Student: How does a binder grip a site made mostly of loops, where aromatic and aliphatic side chains lie among polar and charged groups? The target is a flavodoxin domain-containing protein from Bacillaceae, and the binder is a 77-residue minibinder.

Target sequence: MSCLVILQSNTGNTRTFLEFLSKNSEQDLHVCEDFNCPPLSSFESIAFGTYTWGNGKIPSEIKQFVIDHHKELKDKKVLIFGSGSTIYPRFCGAVDGLLKICSDSKANIIRTVKFEQRFDESERDETDLYYLIDSIKHWSRPSTI

Starting binder: MYTNEEIEHHLLNIYEYYEENGGSDAALEMFLKLLDRMSPRQRRDLDEFARTNPEAARHYERFSRDLEEFRRRRRRQ

Predicted starting complex, target first:
């Protein structure tokens, strides 16, 4: 049993979170970047990784994927993470957009994660980092259901 | 803590936004915010990139002219 990670990264910024996610997960990660992913029904834990440049829109491929698979997201433990930049008016707006679509699909949203450019745990507040790690463990923990 | 690669990608994205939106002030403001995150050396390196990179150079002259006018307008306010 593993966790599914569906990733759309452009310059690799969003991908930098994967090492941290893997390190703190209680199960192995299956990373899917080509959107030819294993059936979502085979996973209890799903993460979506995206990026935001400019107008705050969700990149089209990951957006369409979530819409196409919305029925399979019900009751899934979902984590949403994304890279952005504060030079743009809507910092990590794609994370917020995916949050809304996943919530409308009745997913169990465990946590959202926003970061500037590359993920760097040394730059995060110690208390926030503690809760982030705890959330990753809950997200990734095998279920008896 | 932007790297030169990140700065270059942001410039190209800002140029694309600028072209798609008819030279909007929003793109010029994004560029000014990008500059605020850069050392003087990084600013010189970016200017060299913008003048010499084939994709960026297509936009450099028009964008630079509009940026100068944008700054001039703001000083009058």
């Amino acid at each position: 049993m593993s966790c599914l990670v569906i990733l759309q990264s452009n310059t690799g910024n969003t991908r930098t979170f994967l090492e941290f996610l893997s390190k703190n997960s209680e199960q192995d990660l299956h990373v899917c970047e080509d959107f030819n992913c294993p059936p979502l029904s085979s996973f209890e834990s799903i993460a979506f990784g995206t990026y935001t440049w400019g107008n705050g829109k969700i990149p089209s491929e990951i957006k369409q994927f979530v819409i196409d698979h919305h029925k399979e997201l019900k009751d899934k433990k979902v984590l949403i993470f994304g890279s952005g930049s504060t030079i743009y008016p809507r910092f990590c707006g794609a994370v917020d957009g995916l949050l809304k679509i996943c919530s409308d699909s009745k997913a169990n949203i465990i946590r959202t994660v926003k970061f500037e450019q590359r993920f760097d745990e040394s730059e995060r507040d110690e208390t926030d980092l503690y809760y982030l790690i705890d959330s990753i463990k809950h997200w990734s923990r095998p279920s008896t259901i | 803590m932007y790297t030169n690669e990140e700065i270059e990608h942001h410039l190209l994205n800002i140029y694309e936004y600028y072209e798609e939106n008819g030279g909007s002030d929003a793109a010029l403001e994004m560029f000014l915010k990008l500059l605020d995150r850069m050392s003087p050396r990084q600013r010189r390196d970016l200017d060299e990139f913008a003048r010499t990179n084939p994709e960026a150079a297509r936009h450099y002259e028009r964008f630079s002219r509009d940026l100068e006018e944008f700054r001039r307008r703001r000083r009058r306010q």

Tutor: It has to cover greasy surfaces while giving the polar groups it buries new partners in place of water. Initially, the binder's first helix runs past the target's Thr11, Trp53, Tyr88 and Gln117, and its second lies against target residues Thr86 to Pro89. Every structure and outcome here is a prediction, with no binder made or tested. Each step is compared with the template, the leading design at that point.

Student: What happens with H9Q and H10Y together?

Tutor: They bring a large predicted loss. In the starting binder, His9 rests against the target's Thr11 and Trp53, while His10 touches Ile87 and hydrogen-bonds to Tyr88 and Gln117. The mutant cannot be placed reliably on the target, so its contacts are uncertain and neither mutation can be singled out.

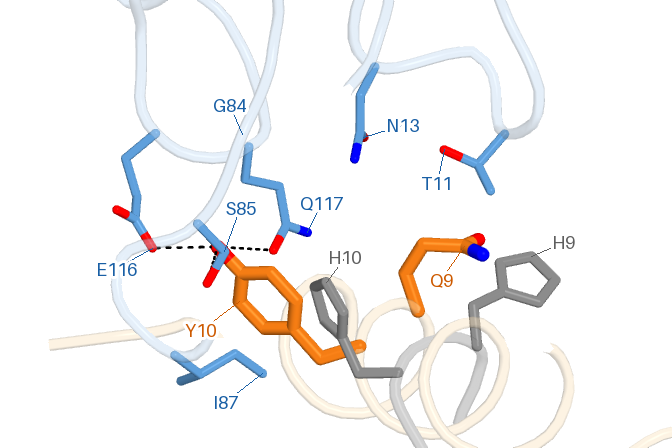
H9Q and H10Y near the target's Thr11, Ile87 and Gln117, with old side chains gray, new ones orange and target residues blue. Only one of the repeated predictions is pictured each time, with dashes for its possible hydrogen bonds; the text goes by what most predictions agree on, which may be fewer bonds.

Student: What about E6D, in the first helix?

Tutor: It comes out far ahead in the prediction and becomes the template. Like the glutamate, Asp6 hydrogen-bonds to the target's Gln117 and forms a salt bridge with Arg118, but it also bonds to the target's Asn13. Nearby, the backbone of binder Met1 gains a hydrogen bond to target Arg118, and binder His9 gains one to target Asn10. A side chain shorter by one carbon probably seats the same charge better among these polar groups.

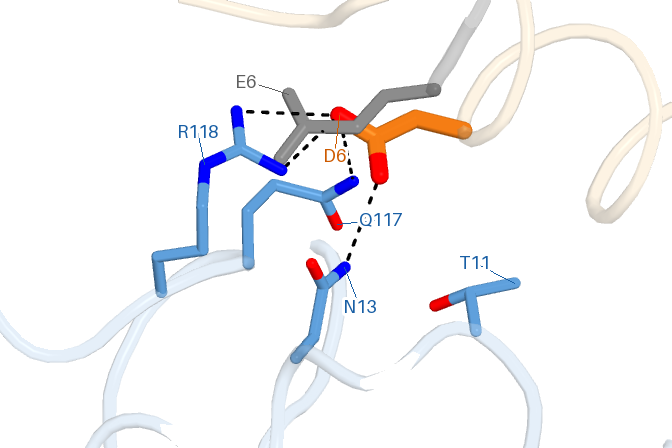
E6D with the target's Thr11, Asn13, Gln117 and Arg118.

Student: How does E16S fare?

Tutor: The prediction is essentially unchanged, so the template stays. The binder's Glu16 lies against the target's Trp53 and hydrogen-bonds to it, whereas the short serine hardly reaches the ring. That contact seems to contribute little overall.

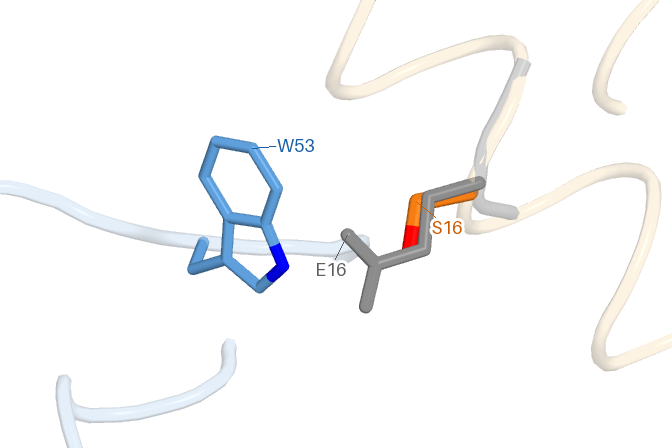
E16S beside the target's Trp53.

Student: And H9F with A26L?

Tutor: The pair gives a predicted gain, and both are carried forward. Binder Phe9 gives up the histidine's hydrogen bond to target Asn10 but still nestles against Asn10, Thr11, Tyr51 and Trp53. In the binder's second helix, Leu26 reaches the target's Pro89, where alanine had no lasting contact. Both put nonpolar surface against target rings, a plausible benefit, though either could be responsible.

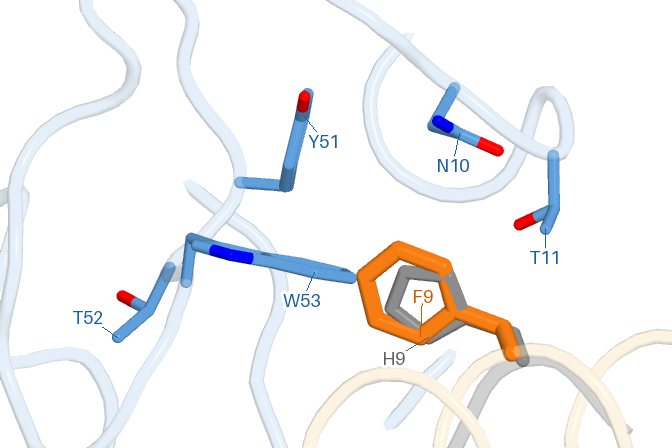
H9F among the target's Asn10, Thr11, Tyr51 and Trp53.

Student: What does N13Q do on the binder?

Tutor: It comes out level in the prediction and is not kept. The binder's Asn13 touches the target's Trp53 and Gly54, with hydrogen bonds to the Gly54 backbone and to Tyr88. Glutamine reproduces all of this, so the longer amide appears to fit without offering anything more.

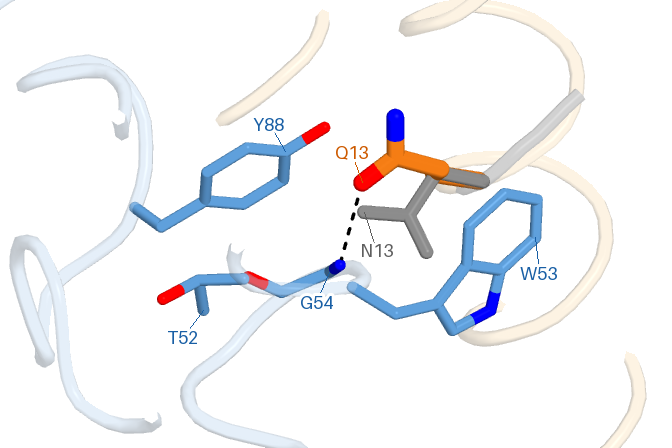
N13Q with the target's Trp53, Gly54 and Tyr88.

Student: How about L34I, in the second helix?

Tutor: The predicted loss is large. Both isomers touch the target's Ile87, so the local contact does not explain it. Elsewhere, some new contacts form, but binder Tyr2 loses its hydrogen bonds to target Ser85 and Glu116, and binder His10 leaves Ile87. Isoleucine branches closer to the backbone, which may shift how the helices sit. Leu34 stays.

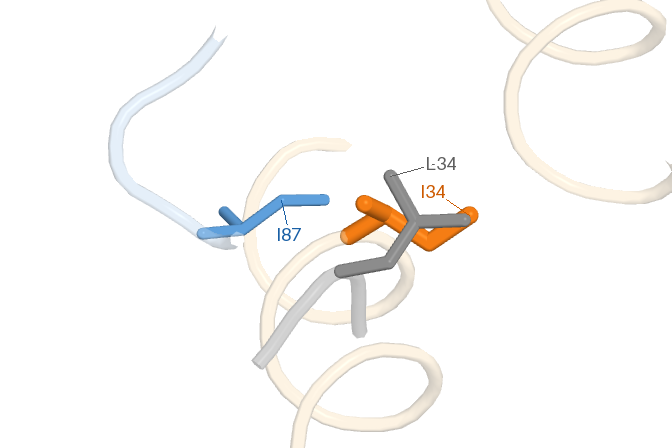
L34I against the target's Ile87.

Student: What comes of E5M?

Tutor: Neither a predicted gain nor a loss, and the binder keeps Glu5. Glutamate and methionine both lean on the target's Thr11, suggesting that this contact does not depend on charge.

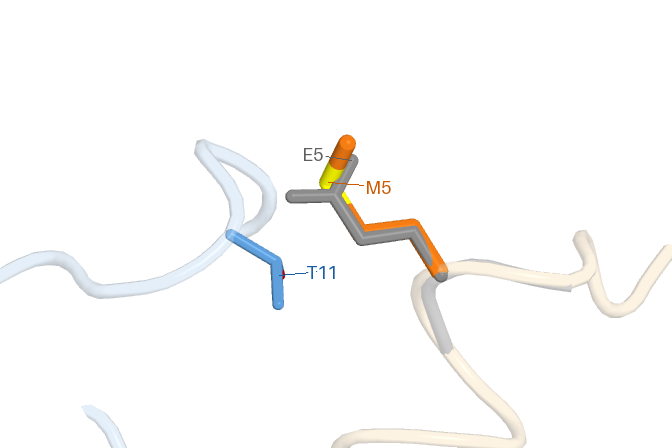
E5M next to the target's Thr11.

Student: And F9H combined with Y17N?

Tutor: That design comes out behind in the prediction. Binder His9 recovers its hydrogen bond to target Asn10 and keeps the same neighbors as phenylalanine. Binder Tyr17 had covered the target's Gly54 and Asn55, which asparagine only grazes. The cost could lie in a more polar ring at position 9, the lost cover at 17, or both.

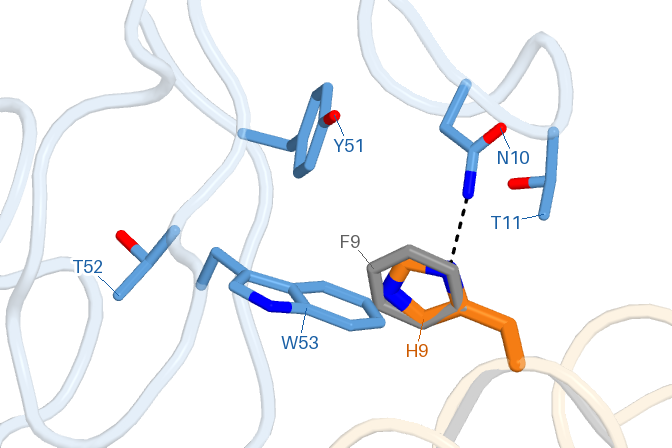
F9H with the target's Asn10, Thr11, Tyr51 and Trp53.

Student: What is the result of D6Y with H10L?

Tutor: A large predicted loss. Binder Tyr6 bonds to the backbone of target Gly84 and touches Ser85 and Gln117, but gives up the aspartate's bonds to target Asn13, Gln117 and Arg118. Binder Leu10 still meets the target's Ile87 and Tyr88, yet its side chain cannot hydrogen-bond to Tyr88 or Gln117 as histidine does. The new contacts apparently fail to replace the polar network that the two mutations dismantle.

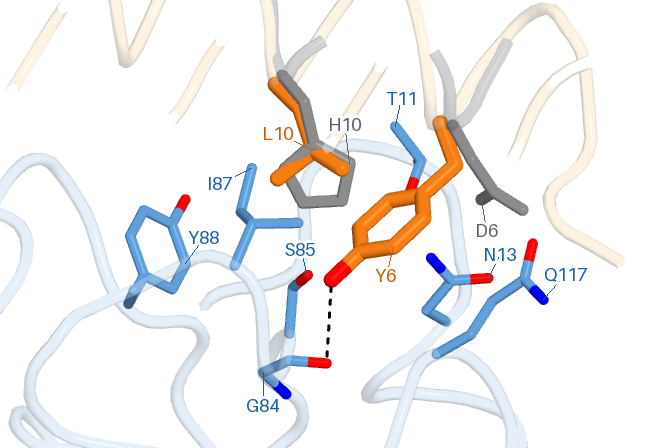
D6Y and H10L near the target's Gly84, Ser85, Ile87, Tyr88 and Gln117.

Student: Where do D6T and E20Q land?

Tutor: Far behind the template in the prediction. Binder Thr6 keeps the hydrogen bond to the target's Asn13 but loses Gln117 and the Arg118 salt bridge. Binder Glu20 had paired with the target's Lys57, while Gln20 finds no stable partner. Each mutation removes an acid facing a positive charge, so the cost cannot be assigned to just one.

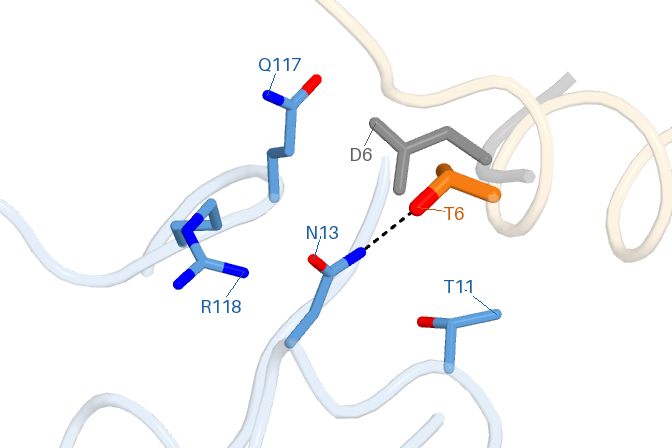
D6T with the target's Thr11, Asn13, Gln117 and Arg118.

Student: How does the binder respond to N13F?

Tutor: With a predicted loss. Phenylalanine touches the target's Trp53, Gly54 and Tyr88, without the asparagine's hydrogen bonds. Binder Glu16 also loses hold of target Trp53, and binder Tyr17 of target Asn55, which suggests that the bulky ring crowds its neighbors out of place.

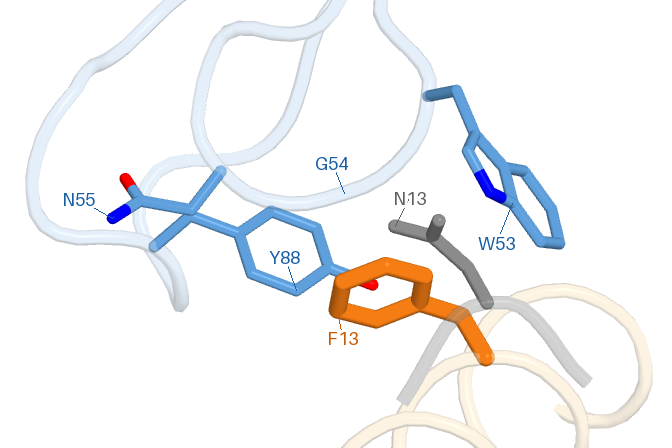
N13F among the target's Trp53, Gly54, Asn55 and Tyr88.

Student: What about D6L with E20K?

Tutor: They come out far behind in the prediction. Binder Leu6 merely rests against the target's Thr11, with the aspartate's polar bonds gone, and binder Phe9 slips away from target Tyr51. Binder Lys20 has no lasting contact and carries the same charge as target Lys57, the glutamate's former partner. Lost charge pairing is a likely cause, though again two sites change together.

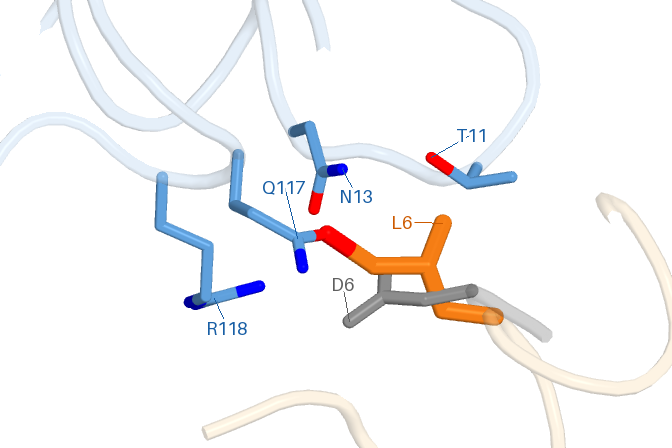
D6L near the target's Thr11, Asn13, Gln117 and Arg118.

Student: And F9V with H10D?

Tutor: The result is a large predicted loss. Binder Val9 only brushes the target's Asn10, Thr11 and Trp53, and no longer reaches Tyr51. Binder Asp10 keeps the hydrogen bond to target Tyr88 but not to Gln117, and binder Asp6 loses its own bond to Gln117. Thinner packing and a disturbed polar network may both contribute.

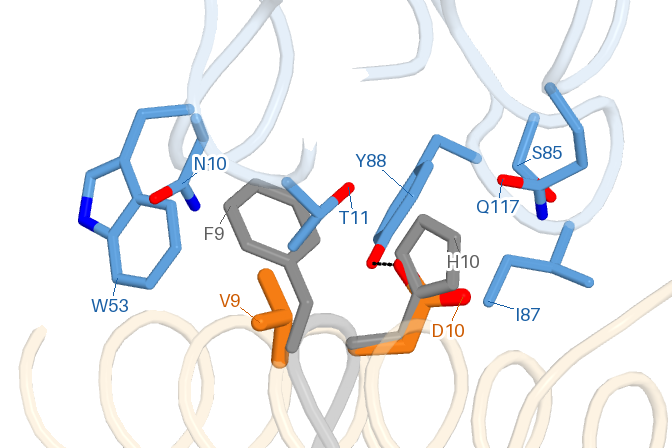
F9V and H10D with the target's Asn10, Thr11, Trp53, Tyr88 and Gln117.

Student: What does M1K do at the binder's amino terminus?

Tutor: It makes no real difference to the prediction. This residue hydrogen-bonds to the target's Arg118 through its backbone, which lysine supplies just as methionine does.

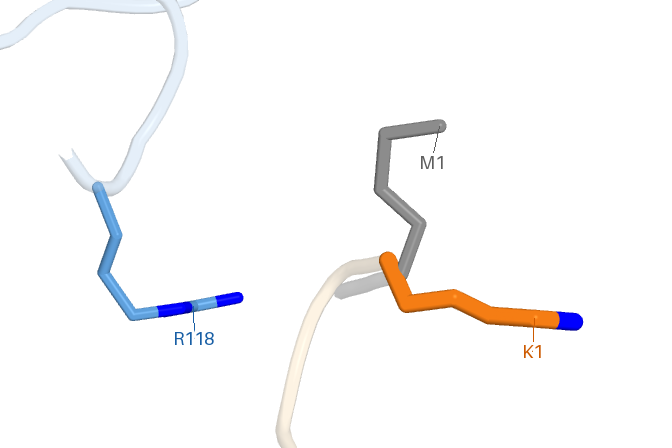
M1K beside the target's Arg118.

Student: And M1F?

Tutor: It also ties with the template in the prediction, so Met1 stays. The backbone bond to target Arg118 persists, although binder Met30 loses touch with target Pro89. The side chain at position 1 seems to matter little.

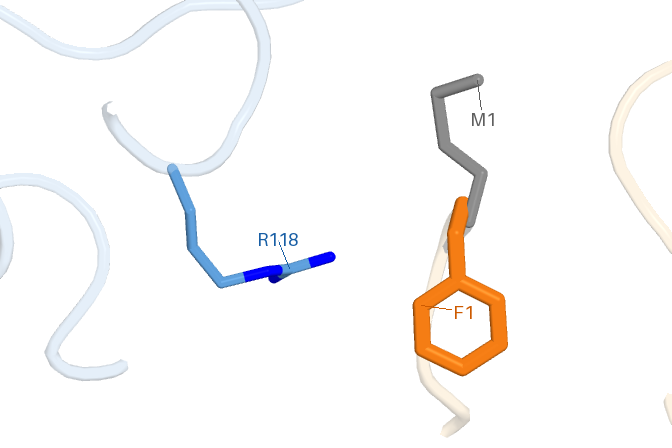
M1F beside the target's Arg118.

Student: How does N13A fare on the binder?

Tutor: It comes out ahead in the prediction and joins the template. Alanine keeps the contact with the target's Trp53 while giving up the hydrogen bonds to Gly54 and Tyr88, so the contacts alone do not explain the gain. Perhaps those bonds scarcely repay the cost of stripping water from an amide, and alanine also favors a helix. With glutamine neutral and phenylalanine behind, the inference is that a small side chain suits this spot.

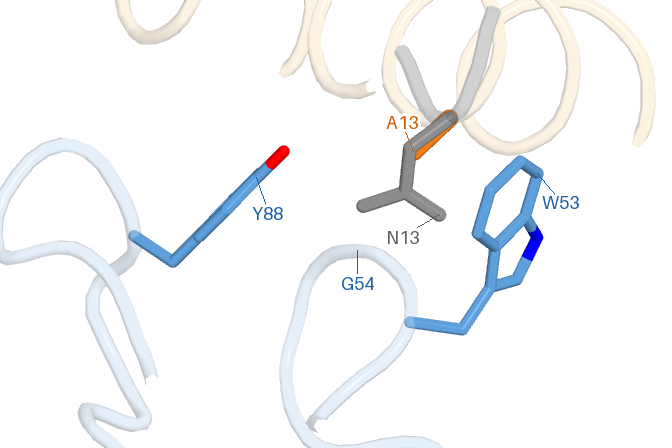
N13A with the target's Trp53, Gly54 and Tyr88.

Student: What happens with E16H?

Tutor: The prediction holds steady, and Glu16 stays. In this template, that binder glutamate hydrogen-bonds to the target's Trp53 and forms a salt bridge with Lys57. Histidine retains only the packing against Trp53. As the serine also suggested, the polar bonds here look dispensable.

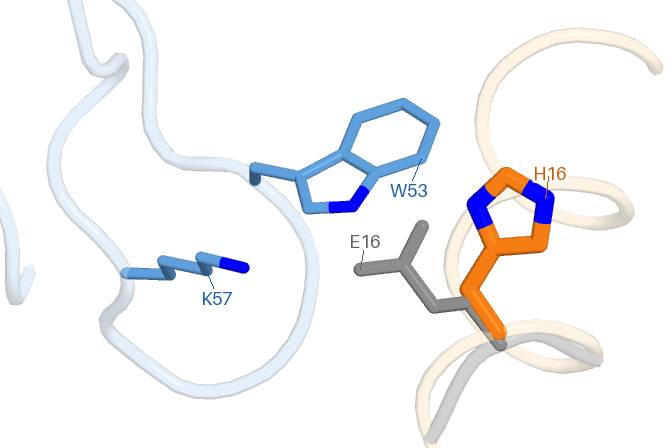
E16H near the target's Trp53 and Lys57.

Student: And L26F?

Tutor: That is a predicted loss, so Leu26 stays. Either side chain reaches the target's Pro89, but with phenylalanine the binder's Met30 loses that proline. The rigid ring may fit less well, though the same Met30 contact disappears harmlessly with M1F and is unlikely to be the whole explanation.

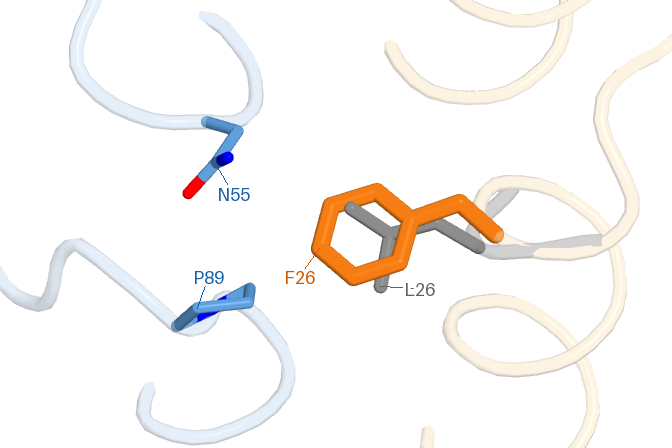
L26F near the target's Asn55 and Pro89.

Student: Which design is best overall?

Tutor: The one carrying E6D, H9F, N13A and A26L. It comes out far ahead of the starting binder in the prediction, with a confidently modelled interface.

Final binder: MYTNEDIEFHLLAIYEYYEENGGSDLALEMFLKLLDRMSPRQRRDLDEFARTNPEAARHYERFSRDLEEFRRRRRRQ

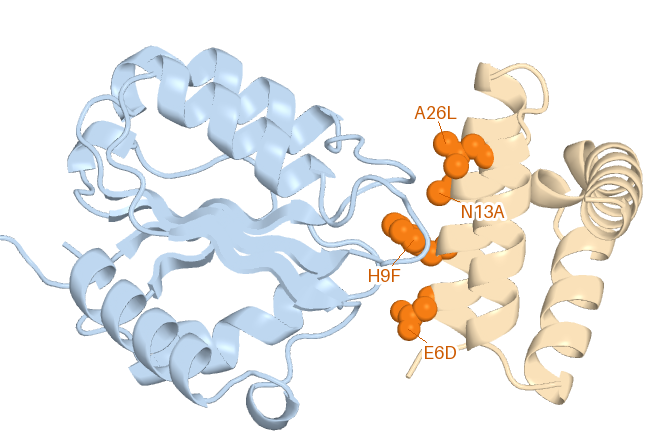
The final complex, with the target pale blue, the binder pale orange and the side chains that differ from the start as orange spheres.

Student: So what does this target want from a binder?

Tutor: The predictions favor a short acid at binder position 6, where aspartate links the target's Asn13, Gln117 and Arg118. They favor keeping binder His10, which touches target Ile87 and bonds to Tyr88 and Gln117, although it was only ever replaced alongside another mutation.

Around that polar core, they favor well-fitted nonpolar side chains on the binder: alanine at 13 against target Trp53, leucine at 34 against Ile87 and, as a pair, phenylalanine at 9 by Tyr51 and Trp53 with leucine at 26 on Pro89. Binder Tyr17 by target Asn55 and binder Glu20 opposite target Lys57 are worth retaining, though neither effect is isolated. Binder positions 1, 5 and 16 tolerate the substitutions tried.

The predictions argue against phenylalanine at 13 or 26, isoleucine at 34, and combinations that strip the acid from 6 or the histidine from 10.